# Nanobody mutations against a tRNA(adenine(34)) deaminase

The target was a tRNA(adenine(34)) deaminase from ecological metagenomes, possibly just one domain of it: MKSKRLDDCYLYTTFEPCPMCTSAVIWAKMKGIVFGANMNDETEQCPQRIKIRCFNIIKKGTPKLELYSNFMRKECKELLKLCR

The starting binder was a 118-residue nanobody: EVQLVESGGGLVQAGGSLRLSCAASGSISDSYSMRWYRQAPGKQRELVASILYTGRIDYVDSVKGRFTISRDNAENTLYLQMNSLKPEDTAVYYCWDYIIYYYDREYWGQGTQVTVSS

Predicted starting complex, target first:
């Protein structure tokens, strides 16, 4: 099986990744995370179940990731209304 | 709600040194990126130096080797050591902080004047 490199890849997500997803990015040695809506944008329809900001995890991780918050935040917040 | 207060500016002769400080009202452990900007009279504000939470530091070419950015998490303070100052370094220097906390947003200080006389 040919190994694919993820060290040039970013996770793009509408909602800030939970601790599980953030940890997976670190273990995959990806370059970084881009997210739109942050944990405080949660709704009753789309809640954050573990209230740990992803930045608090990547600060303690190796390798150190790039992080870009607020990417198209207005649009991403609207999508949170569609969760169940 | 985060306040940044710069200090350490003043008048200095060319070749001299100044150390700027930027005191944050909150913990800078939540800062993704902190920067110094400067704005000379009649010019647009420009980036001078940046430091990421990773420890990566970048400088504009005109200050490389003369300026040193650093941060002290225990003091919640960002520093700019400015050596070998030139008249073209004359500007208002601004502290900038991108904080991943409640709002995930940038904050600006009010600025401190640096004047370098020939």

The site on the target combined a helix bearing Phe55, Ile58 and Lys59, a strand centred on Leu67, and nearby residues including Asn40, Arg53, Lys64 and Asn70. The binder approached it with all three variable loops, CDR1, CDR2 and CDR3. Numbering runs sequentially along each chain and follows no antibody scheme.

All structures and outcomes here were computed, so real binding may differ. Each round mutated the parent sequence, the best design up to that point, and was compared with it.

## Round 1: Tyr53Phe and Tyr98Phe

With Tyr53Phe and Tyr98Phe, predicted affinity fell sharply. The binder's Tyr53, in CDR2, had nestled among target Phe55, Ile58, Lys59 and Lys64 and hydrogen-bonded to the Leu65 backbone. Its Tyr98, in CDR3, had bonded to target Ser69 and Asn70. Phenylalanine keeps the ring but lacks the hydroxyl, so one or both hydroxyls probably mattered. The variant could not be placed reliably, and the parent sequence stood.

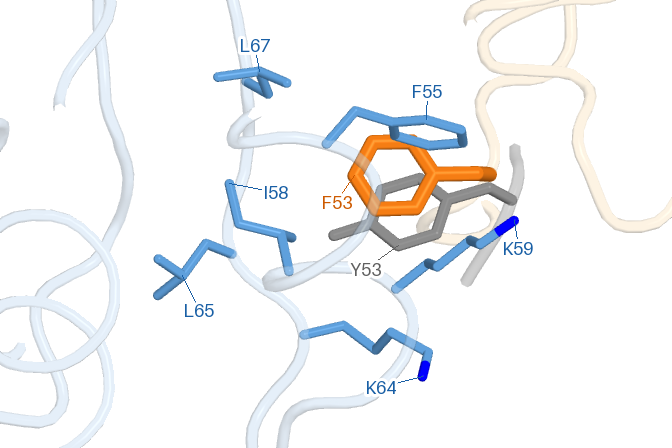
Tyr53Phe is shown near target Phe55, Ile58, Lys59 and Leu65, with the old side chain gray, the new one orange and target residues blue. Only one of the repeated predictions is pictured each time, with dashes for its possible hydrogen bonds; a bond that most other predictions lack is treated as absent in the text.

## Round 2: Tyr53Ile and Tyr98Arg

The variant carrying Tyr53Ile and Tyr98Arg was predicted to bind far worse, with no dependable placement. Isoleucine is hydrophobic but offers neither the reach nor the hydroxyl of the binder's Tyr53. Arginine can donate hydrogen bonds as Tyr98 did, but adds flexibility and charge. Either could have caused the loss.

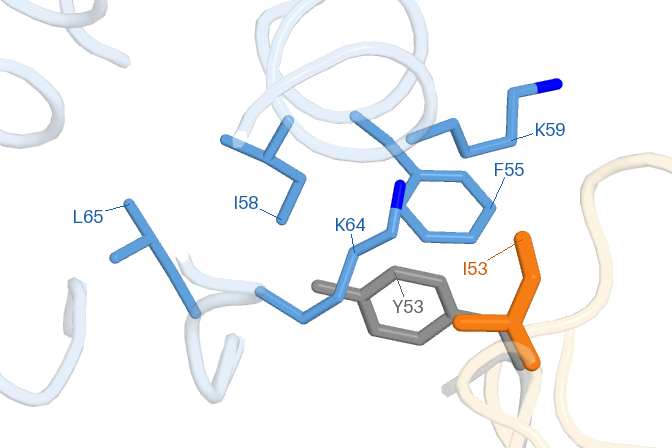
Tyr53Ile is laid onto the parent's pose beside target Phe55, Ile58 and Leu65.

## Round 3: Ser29Arg and Ser31Phe

Ser29Arg and Ser31Phe, both in CDR1, greatly weakened the modelled interaction. The binder's Ser29 had bonded through its backbone to target Lys59, while Ser31 only grazed target Phe55. Arginine may have been repelled by the lysine, or the serines may have supported the loop's shape. The variant's position was too uncertain to tell.

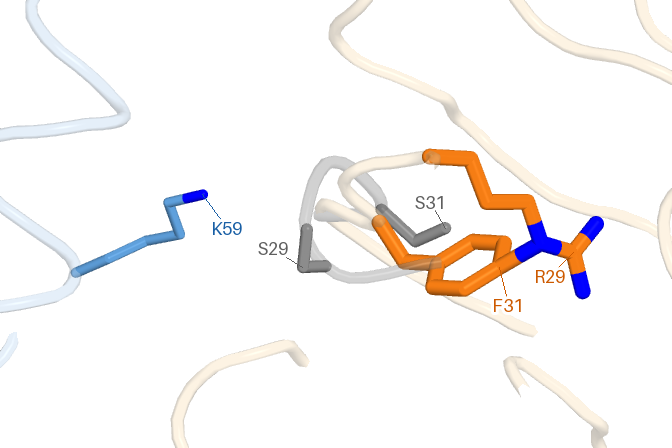
Ser29Arg and Ser31Phe are laid onto the parent's pose near target Lys59.

## Round 4: Asp30Glu and Tyr53Ile

Predicted affinity dropped steeply with Asp30Glu and Tyr53Ile, and no trustworthy complex emerged. The binder's Asp30 had formed a salt bridge with target Lys59, and glutamate keeps that charge on a longer arm. Losing the Tyr53 ring and hydroxyl seemed the likelier cause, although neither mutation was tested alone.

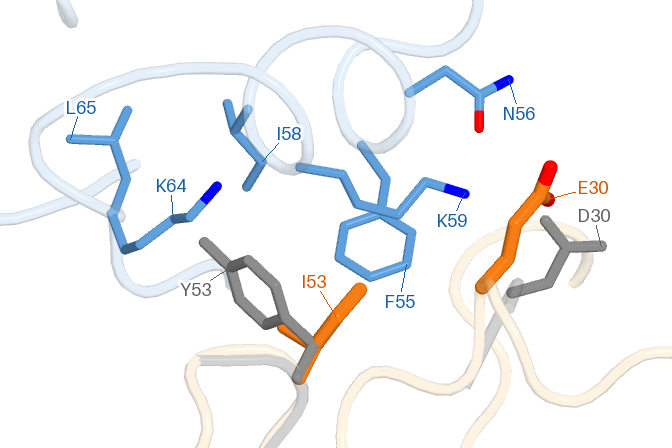
Asp30Glu and Tyr53Ile are laid onto the parent's pose near target Phe55, Lys59 and Leu65.

## Round 5: Tyr32Gly, Tyr102Leu and Asp104Asn

Combining Tyr32Gly, Tyr102Leu and Asp104Asn gave a much weaker modelled interaction and no settled orientation. The binder's Tyr32 had covered target Phe55 and Leu67, which glycine has no side chain to do. In CDR3, Tyr102 had rested against target Asn40, and Asp104 had paired with target Arg53, a salt bridge that neutral asparagine cannot form. The damage could not be assigned to any one mutation.

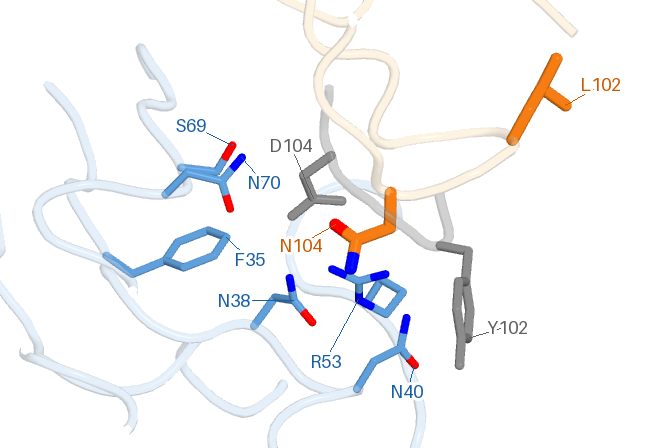
Tyr102Leu and Asp104Asn appear with target Asn40, Arg53, Ser69 and Asn70.

## Round 6: Asp30Ser and Tyr32Lys

Asp30Ser with Tyr32Lys was predicted to bind much worse. Serine removed the binder's countercharge to target Lys59. Lysine replaced a ring that had covered target Phe55 and Leu67 and bonded to the Leu67 backbone. A positive charge probably suited that hydrophobic patch poorly, though there was no reliable structure to check.

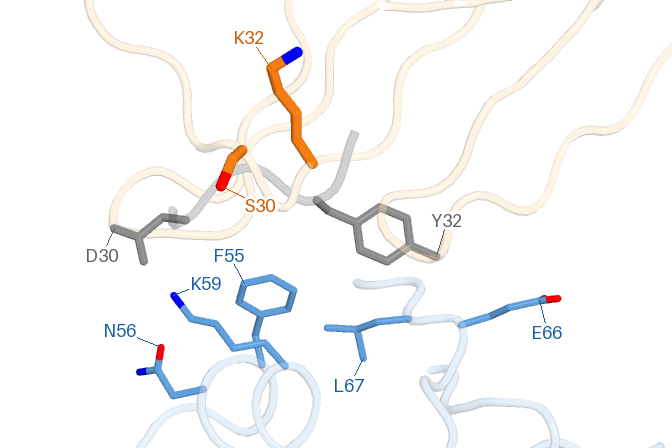
Asp30Ser and Tyr32Lys are shown with target Phe55, Lys59 and Leu67.

## Round 7: Tyr32Val and Tyr53Leu

After Tyr32Val and Tyr53Leu, predicted affinity fell a long way, and the binder's placement became uncertain. Both tyrosines had contacted target Phe55, and each had bonded to the target backbone, at Leu67 and Leu65 respectively. The smaller replacements cannot make side-chain hydrogen bonds, suggesting that hydrophobicity alone was not enough at both positions together.

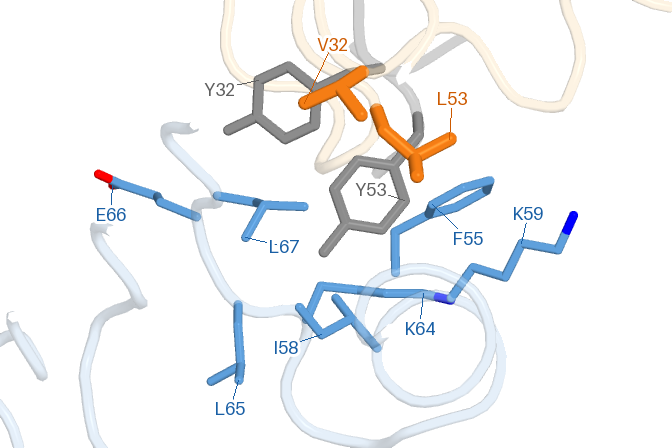
Tyr32Val and Tyr53Leu are drawn beside target Phe55, Ile58, Leu65 and Leu67.

## Round 8: Tyr53His, Tyr102His and Asp104Tyr

The modelled interaction became far weaker with Tyr53His, Tyr102His and Asp104Tyr, leaving no credible arrangement. Histidine is aromatic and polar but shorter than tyrosine, so at binder position 53 it may not have reached the target's Leu65 backbone. Tyr102His altered the ring beside target Asn40, and Asp104Tyr removed the charge facing target Arg53. The starting design remained the parent sequence.

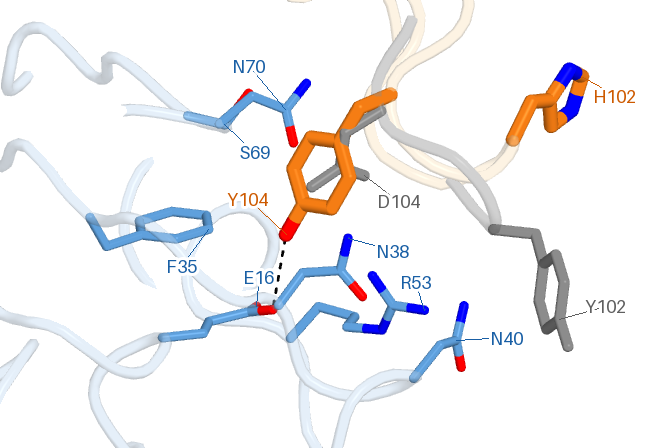
Tyr102His and Asp104Tyr are shown near target Asn40, Arg53 and Asn70.

## Round 9: Asp30Asn and Thr54Phe

With Asp30Asn and Thr54Phe, predicted affinity rose, and this variant became the parent sequence. The binder's Asn30 held target Lys59 by a hydrogen bond in place of the salt bridge. Phe54, in CDR2, leaned on target Lys64 as threonine had, and its ring plausibly offered more surface to the lysine's hydrocarbon stem. Binder Arg56 also gained a salt bridge with target Glu66. The contribution of each mutation was not separated.

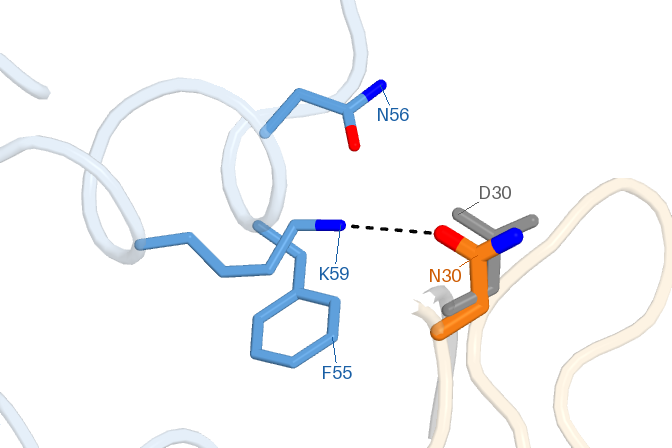
Asp30Asn is shown with target Phe55, Asn56 and Lys59.

## Round 10: Ser29Asn and Tyr53Gln

Ser29Asn together with Tyr53Gln was predicted to bind far worse, without a convincing position on the target. The binder's Ser29 had reached target Lys59 through its backbone, which asparagine could in principle also do. Glutamine can hydrogen-bond but lacks the broad ring that Tyr53 had set against target Phe55 and Ile58, making it the more likely cause.

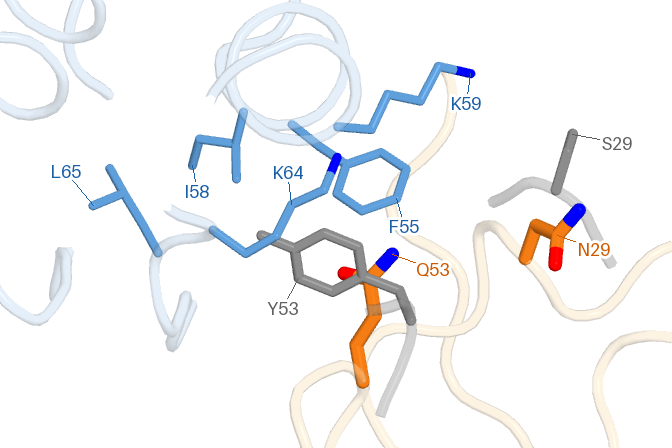
Ser29Asn and Tyr53Gln appear near target Phe55, Ile58, Lys59 and Leu65.

## Round 11: Ser31Phe and Phe54Leu

Ser31Phe and Phe54Leu brought a large fall in predicted affinity, and the complex was poorly defined. Leucine took away the binder's ring beside target Lys64, but the original threonine had managed without one. Suspicion therefore fell on Ser31Phe, shared with round 3, although the serine's faint contact with target Phe55 did not explain such a loss.

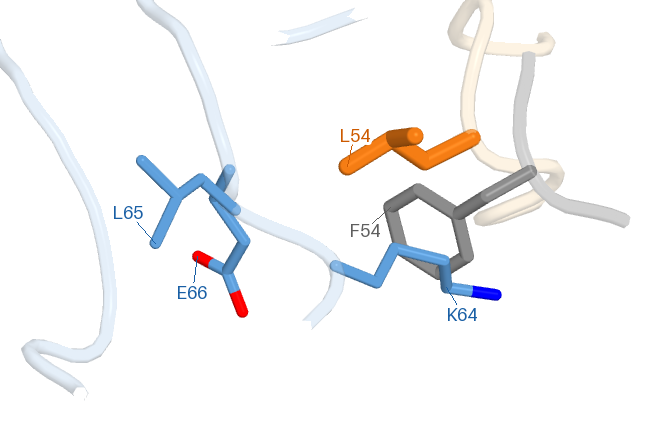
Phe54Leu is drawn with target Lys64, Leu65 and Glu66.

## Round 12: Ser29Asp and Ser33Leu

The modelled interaction got stronger with Ser29Asp and Ser33Leu, and both were carried forward. The binder's Asp29 kept the backbone bond to target Lys59, and its negative charge may have suited that neighbour. Position 33 had no steady target contact before or after.

The remaining changes were indirect. Binder Tyr32 gained a bond to the target's Ser69 backbone, Leu52 met target Tyr68, and Tyr53 shifted contact from target Lys59 to Lys64. Binder Phe54 left target Lys64, and the Arg56 salt bridge disappeared. The loops appeared to have resettled, but which mutation drove this was unclear.

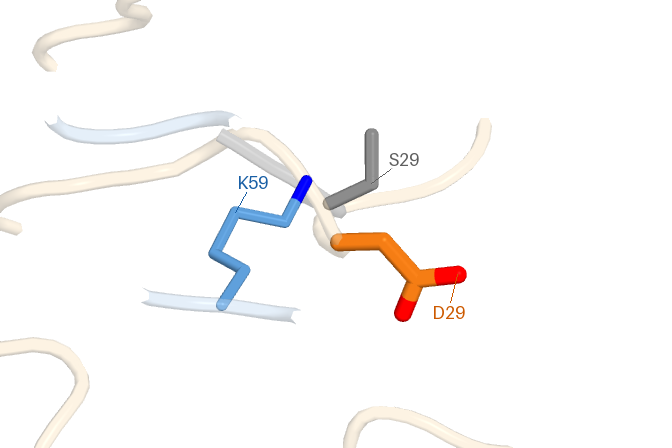
Ser29Asp is shown beside target Lys59.

## Round 13: Tyr32Leu, Tyr101Val and Arg105Val

Predicted affinity fell with Tyr32Leu, Tyr101Val and Arg105Val. The binder's Leu32 still covered target Phe55 and Leu67 but lost the tyrosine's bonds to the Leu67 and Ser69 backbone. Val101 only skimmed target Arg53 and Asn56, where Tyr101 had made a backbone bond to Asn56. Position 105 made no lasting contact in either form.

Binder Tyr53 also lost its hold on target Ile58, Lys64 and the Leu65 backbone. These losses apparently outweighed gains that included a salt bridge from binder Asp29 to target Lys59. The parent sequence was kept.

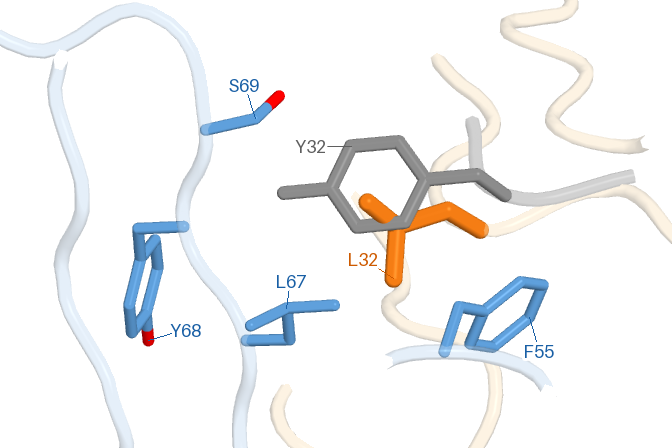
Tyr32Leu appears with target Phe55, Leu67, Tyr68 and Ser69.

## Round 14: Tyr32Leu and Tyr101Val

Tyr32Leu and Tyr101Val on their own were predicted to bind far worse than the parent sequence, with no reliable placement. Leucine again could not supply the binder's hydrogen bonds to target Leu67 and Ser69. Comparison with round 13 suggested that Arg105Val had softened the loss, for reasons the contacts did not reveal.

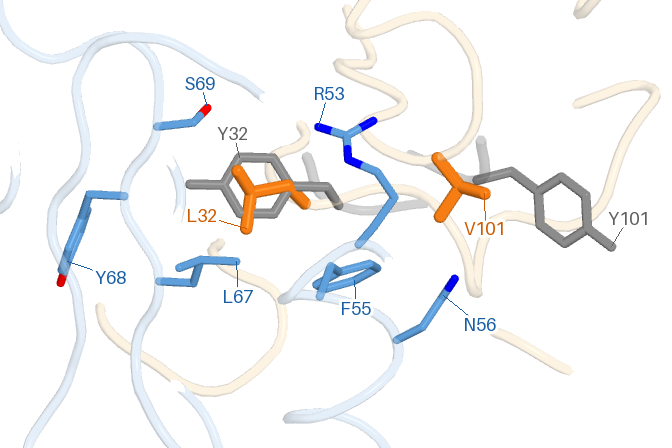
Tyr32Leu and Tyr101Val are shown among target Arg53, Phe55, Asn56 and Leu67.

## Round 15: Tyr32Leu, Leu52Tyr and Tyr101Val

The combination of Tyr32Leu, Leu52Tyr and Tyr101Val was predicted to bind better and became the parent sequence. Only Leu52Tyr distinguished it from round 14, so that mutation accounted for the reversal. Like the leucine before it, the binder's Tyr52 lay against target Tyr68, but an aromatic ring probably made a broader partner.

Binder Leu32 covered target Phe55 and Leu67 without hydrogen bonds, and Val101 barely reached the target. Elsewhere, binder Phe54 gained contact with target Leu67 and Tyr53 regained target Lys59, while Tyr53 left Leu67 and Asp29 lost its backbone bond. CDR2 seemed to have compensated for what CDR1 gave up.

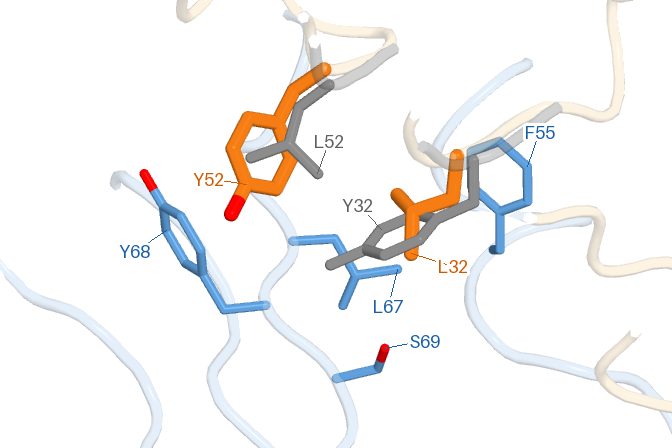
Tyr32Leu and Leu52Tyr are drawn with target Phe55, Leu67, Tyr68 and Ser69.

## Round 16: Asn30Tyr, Phe54Glu and Tyr102His

Asn30Tyr, Phe54Glu and Tyr102His weakened the modelled interaction. The binder's Phe54 had by now spread across target Lys64, Glu66, Leu67 and Tyr68. Glutamate kept only Lys64 and sat close to the like charge of Glu66, a plausible penalty even though binder Arg56 regained its salt bridge there.

Binder Tyr30 touched target Lys59 without the former hydrogen bond. His102 preserved the backbone bonds to target Asn40 and Arg53 and added a bond to Asn40, but lost contact with Met39.

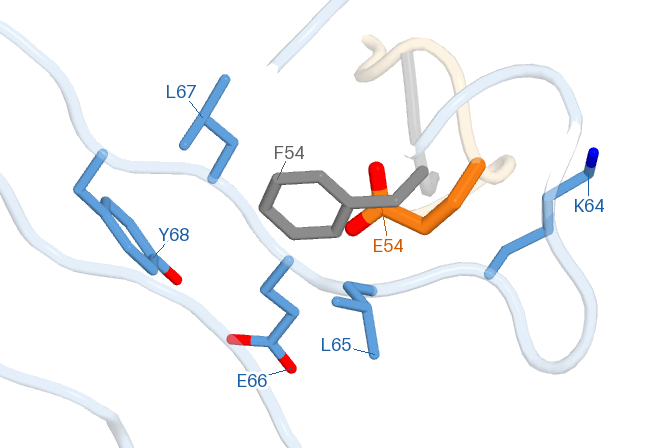
Phe54Glu is shown with target Lys64, Glu66, Leu67 and Tyr68.

## Round 17: Phe54Thr and Val101Tyr

Phe54Thr and Val101Tyr, which restored two starting residues, lowered predicted affinity. The binder's Thr54 reached only target Lys64, and both Tyr52 and Arg56 lost target Tyr68. New bonds formed, including one from the backbone of binder Tyr101 to target Arg53 and one from binder Tyr52 to the target's Leu67 backbone. They apparently did not make up for uncovering Tyr68.

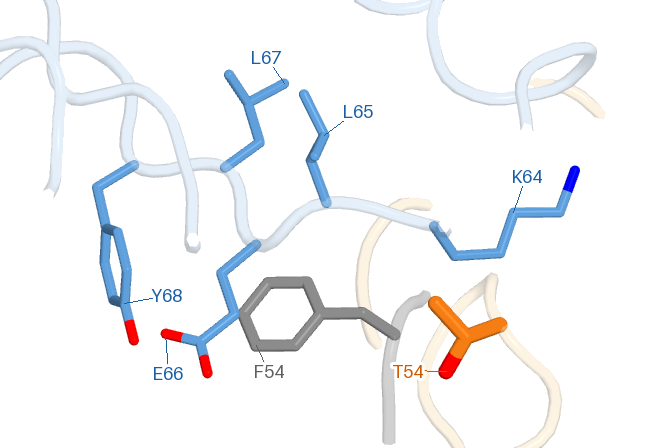
Phe54Thr appears beside target Lys64, Glu66, Leu67 and Tyr68.

## Round 18: Ser31Ala, Phe54Tyr and Val101Tyr

With Ser31Ala, Phe54Tyr and Val101Tyr, the binder was predicted to bind much worse. Its Ala31 brushed target Phe55 as serine had, and Tyr101 again bonded to target Arg53. Despite keeping a ring, binder Tyr54 touched only target Lys64, and Tyr52 and Arg56 again lost target Tyr68. The added hydroxyl may have fitted poorly, but Val101Tyr accompanied this rearrangement both times and could also have caused it. The contacts did not explain why this fall was steeper.

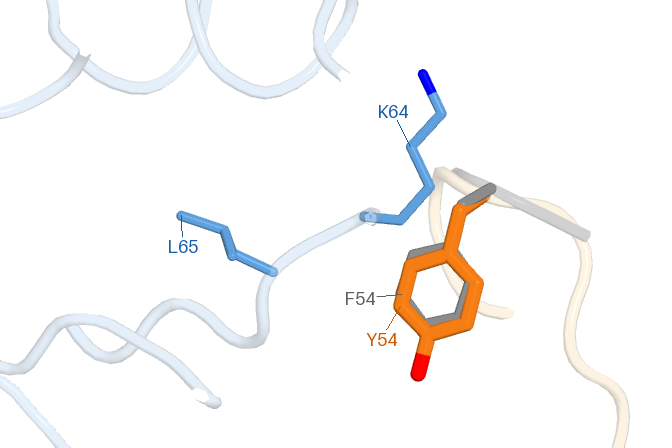
Phe54Tyr is shown near target Lys64 and Leu65, with the old binder laid onto the new pose.

## Round 19: Asn30Asp and Tyr52Trp

Asn30Asp and Tyr52Trp left predicted affinity about the same, so the parent sequence stayed. The binder's Asp30 restored the salt bridge to target Lys59. Trp52 lay against target Tyr68 as tyrosine had, while binder Arg56 stopped leaning on that ring. Both positions seemed to tolerate a close chemical relative, although opposing effects could have cancelled.

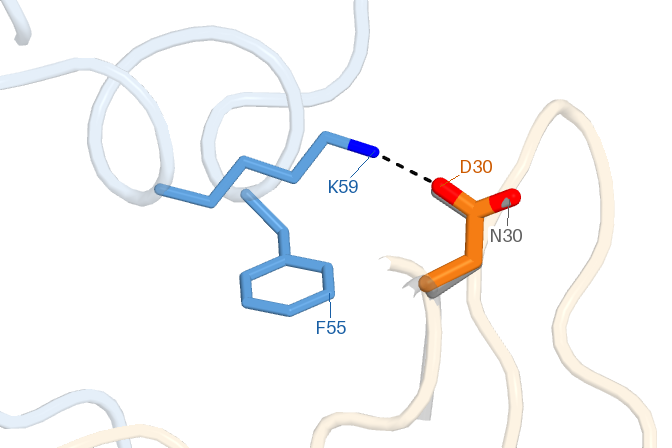
Asn30Asp is drawn with target Phe55 and Lys59.

## The best design and what the target favored

The best design came from round 15: EVQLVESGGGLVQAGGSLRLSCAASGSIDNSLLMRWYRQAPGKQRELVASIYYFGRIDYVDSVKGRFTISRDNAENTLYLQMNSLKPEDTAVYYCWDYIIVYYDREYWGQGTQVTVSS

It carried Ser29Asp, Asp30Asn, Tyr32Leu, Ser33Leu, Leu52Tyr, Thr54Phe and Tyr101Val. It was predicted to bind far better than the starting nanobody, with moderate confidence in the modelled interface.

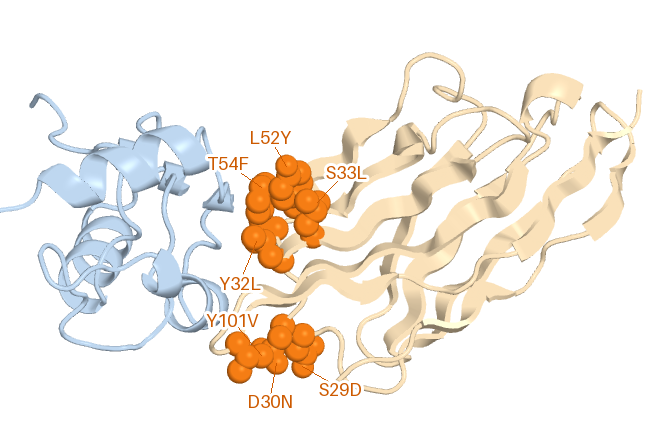
The final complex shows the target in pale blue and the binder in pale orange, with side chains that differ from the start as orange spheres.

The predictions favored an aromatic CDR2. Binder position 52 was best served by tyrosine or tryptophan against target Tyr68, with Arg56 alongside. Position 53 favored tyrosine, its ring among target Phe55, Ile58, Lys59 and Lys64 and its hydroxyl available to the Leu65 backbone. Every replacement there fared badly, though none was tested alone. At position 54, phenylalanine covered the most of the target's surface from Lys64 to Tyr68.

In CDR1, the predictions favored asparagine or aspartate at position 30, facing target Lys59, and a substantial hydrophobic side chain at 32, over target Phe55 and Leu67. Leucine there came out ahead only alongside binder Tyr52. In CDR3, the best design retained Tyr98 bonding to target Asn70, Ile100 against target Arg53 and Phe55, Tyr102 and Tyr103 around target Met39 and Asn40, and Asp104 paired with target Arg53.

The predictions argued against replacing binder Tyr53 or Ser31, putting a tiny or charged residue at position 32, placing an acid near target Glu66, or trading coverage of target Tyr68 for scattered hydrogen bonds.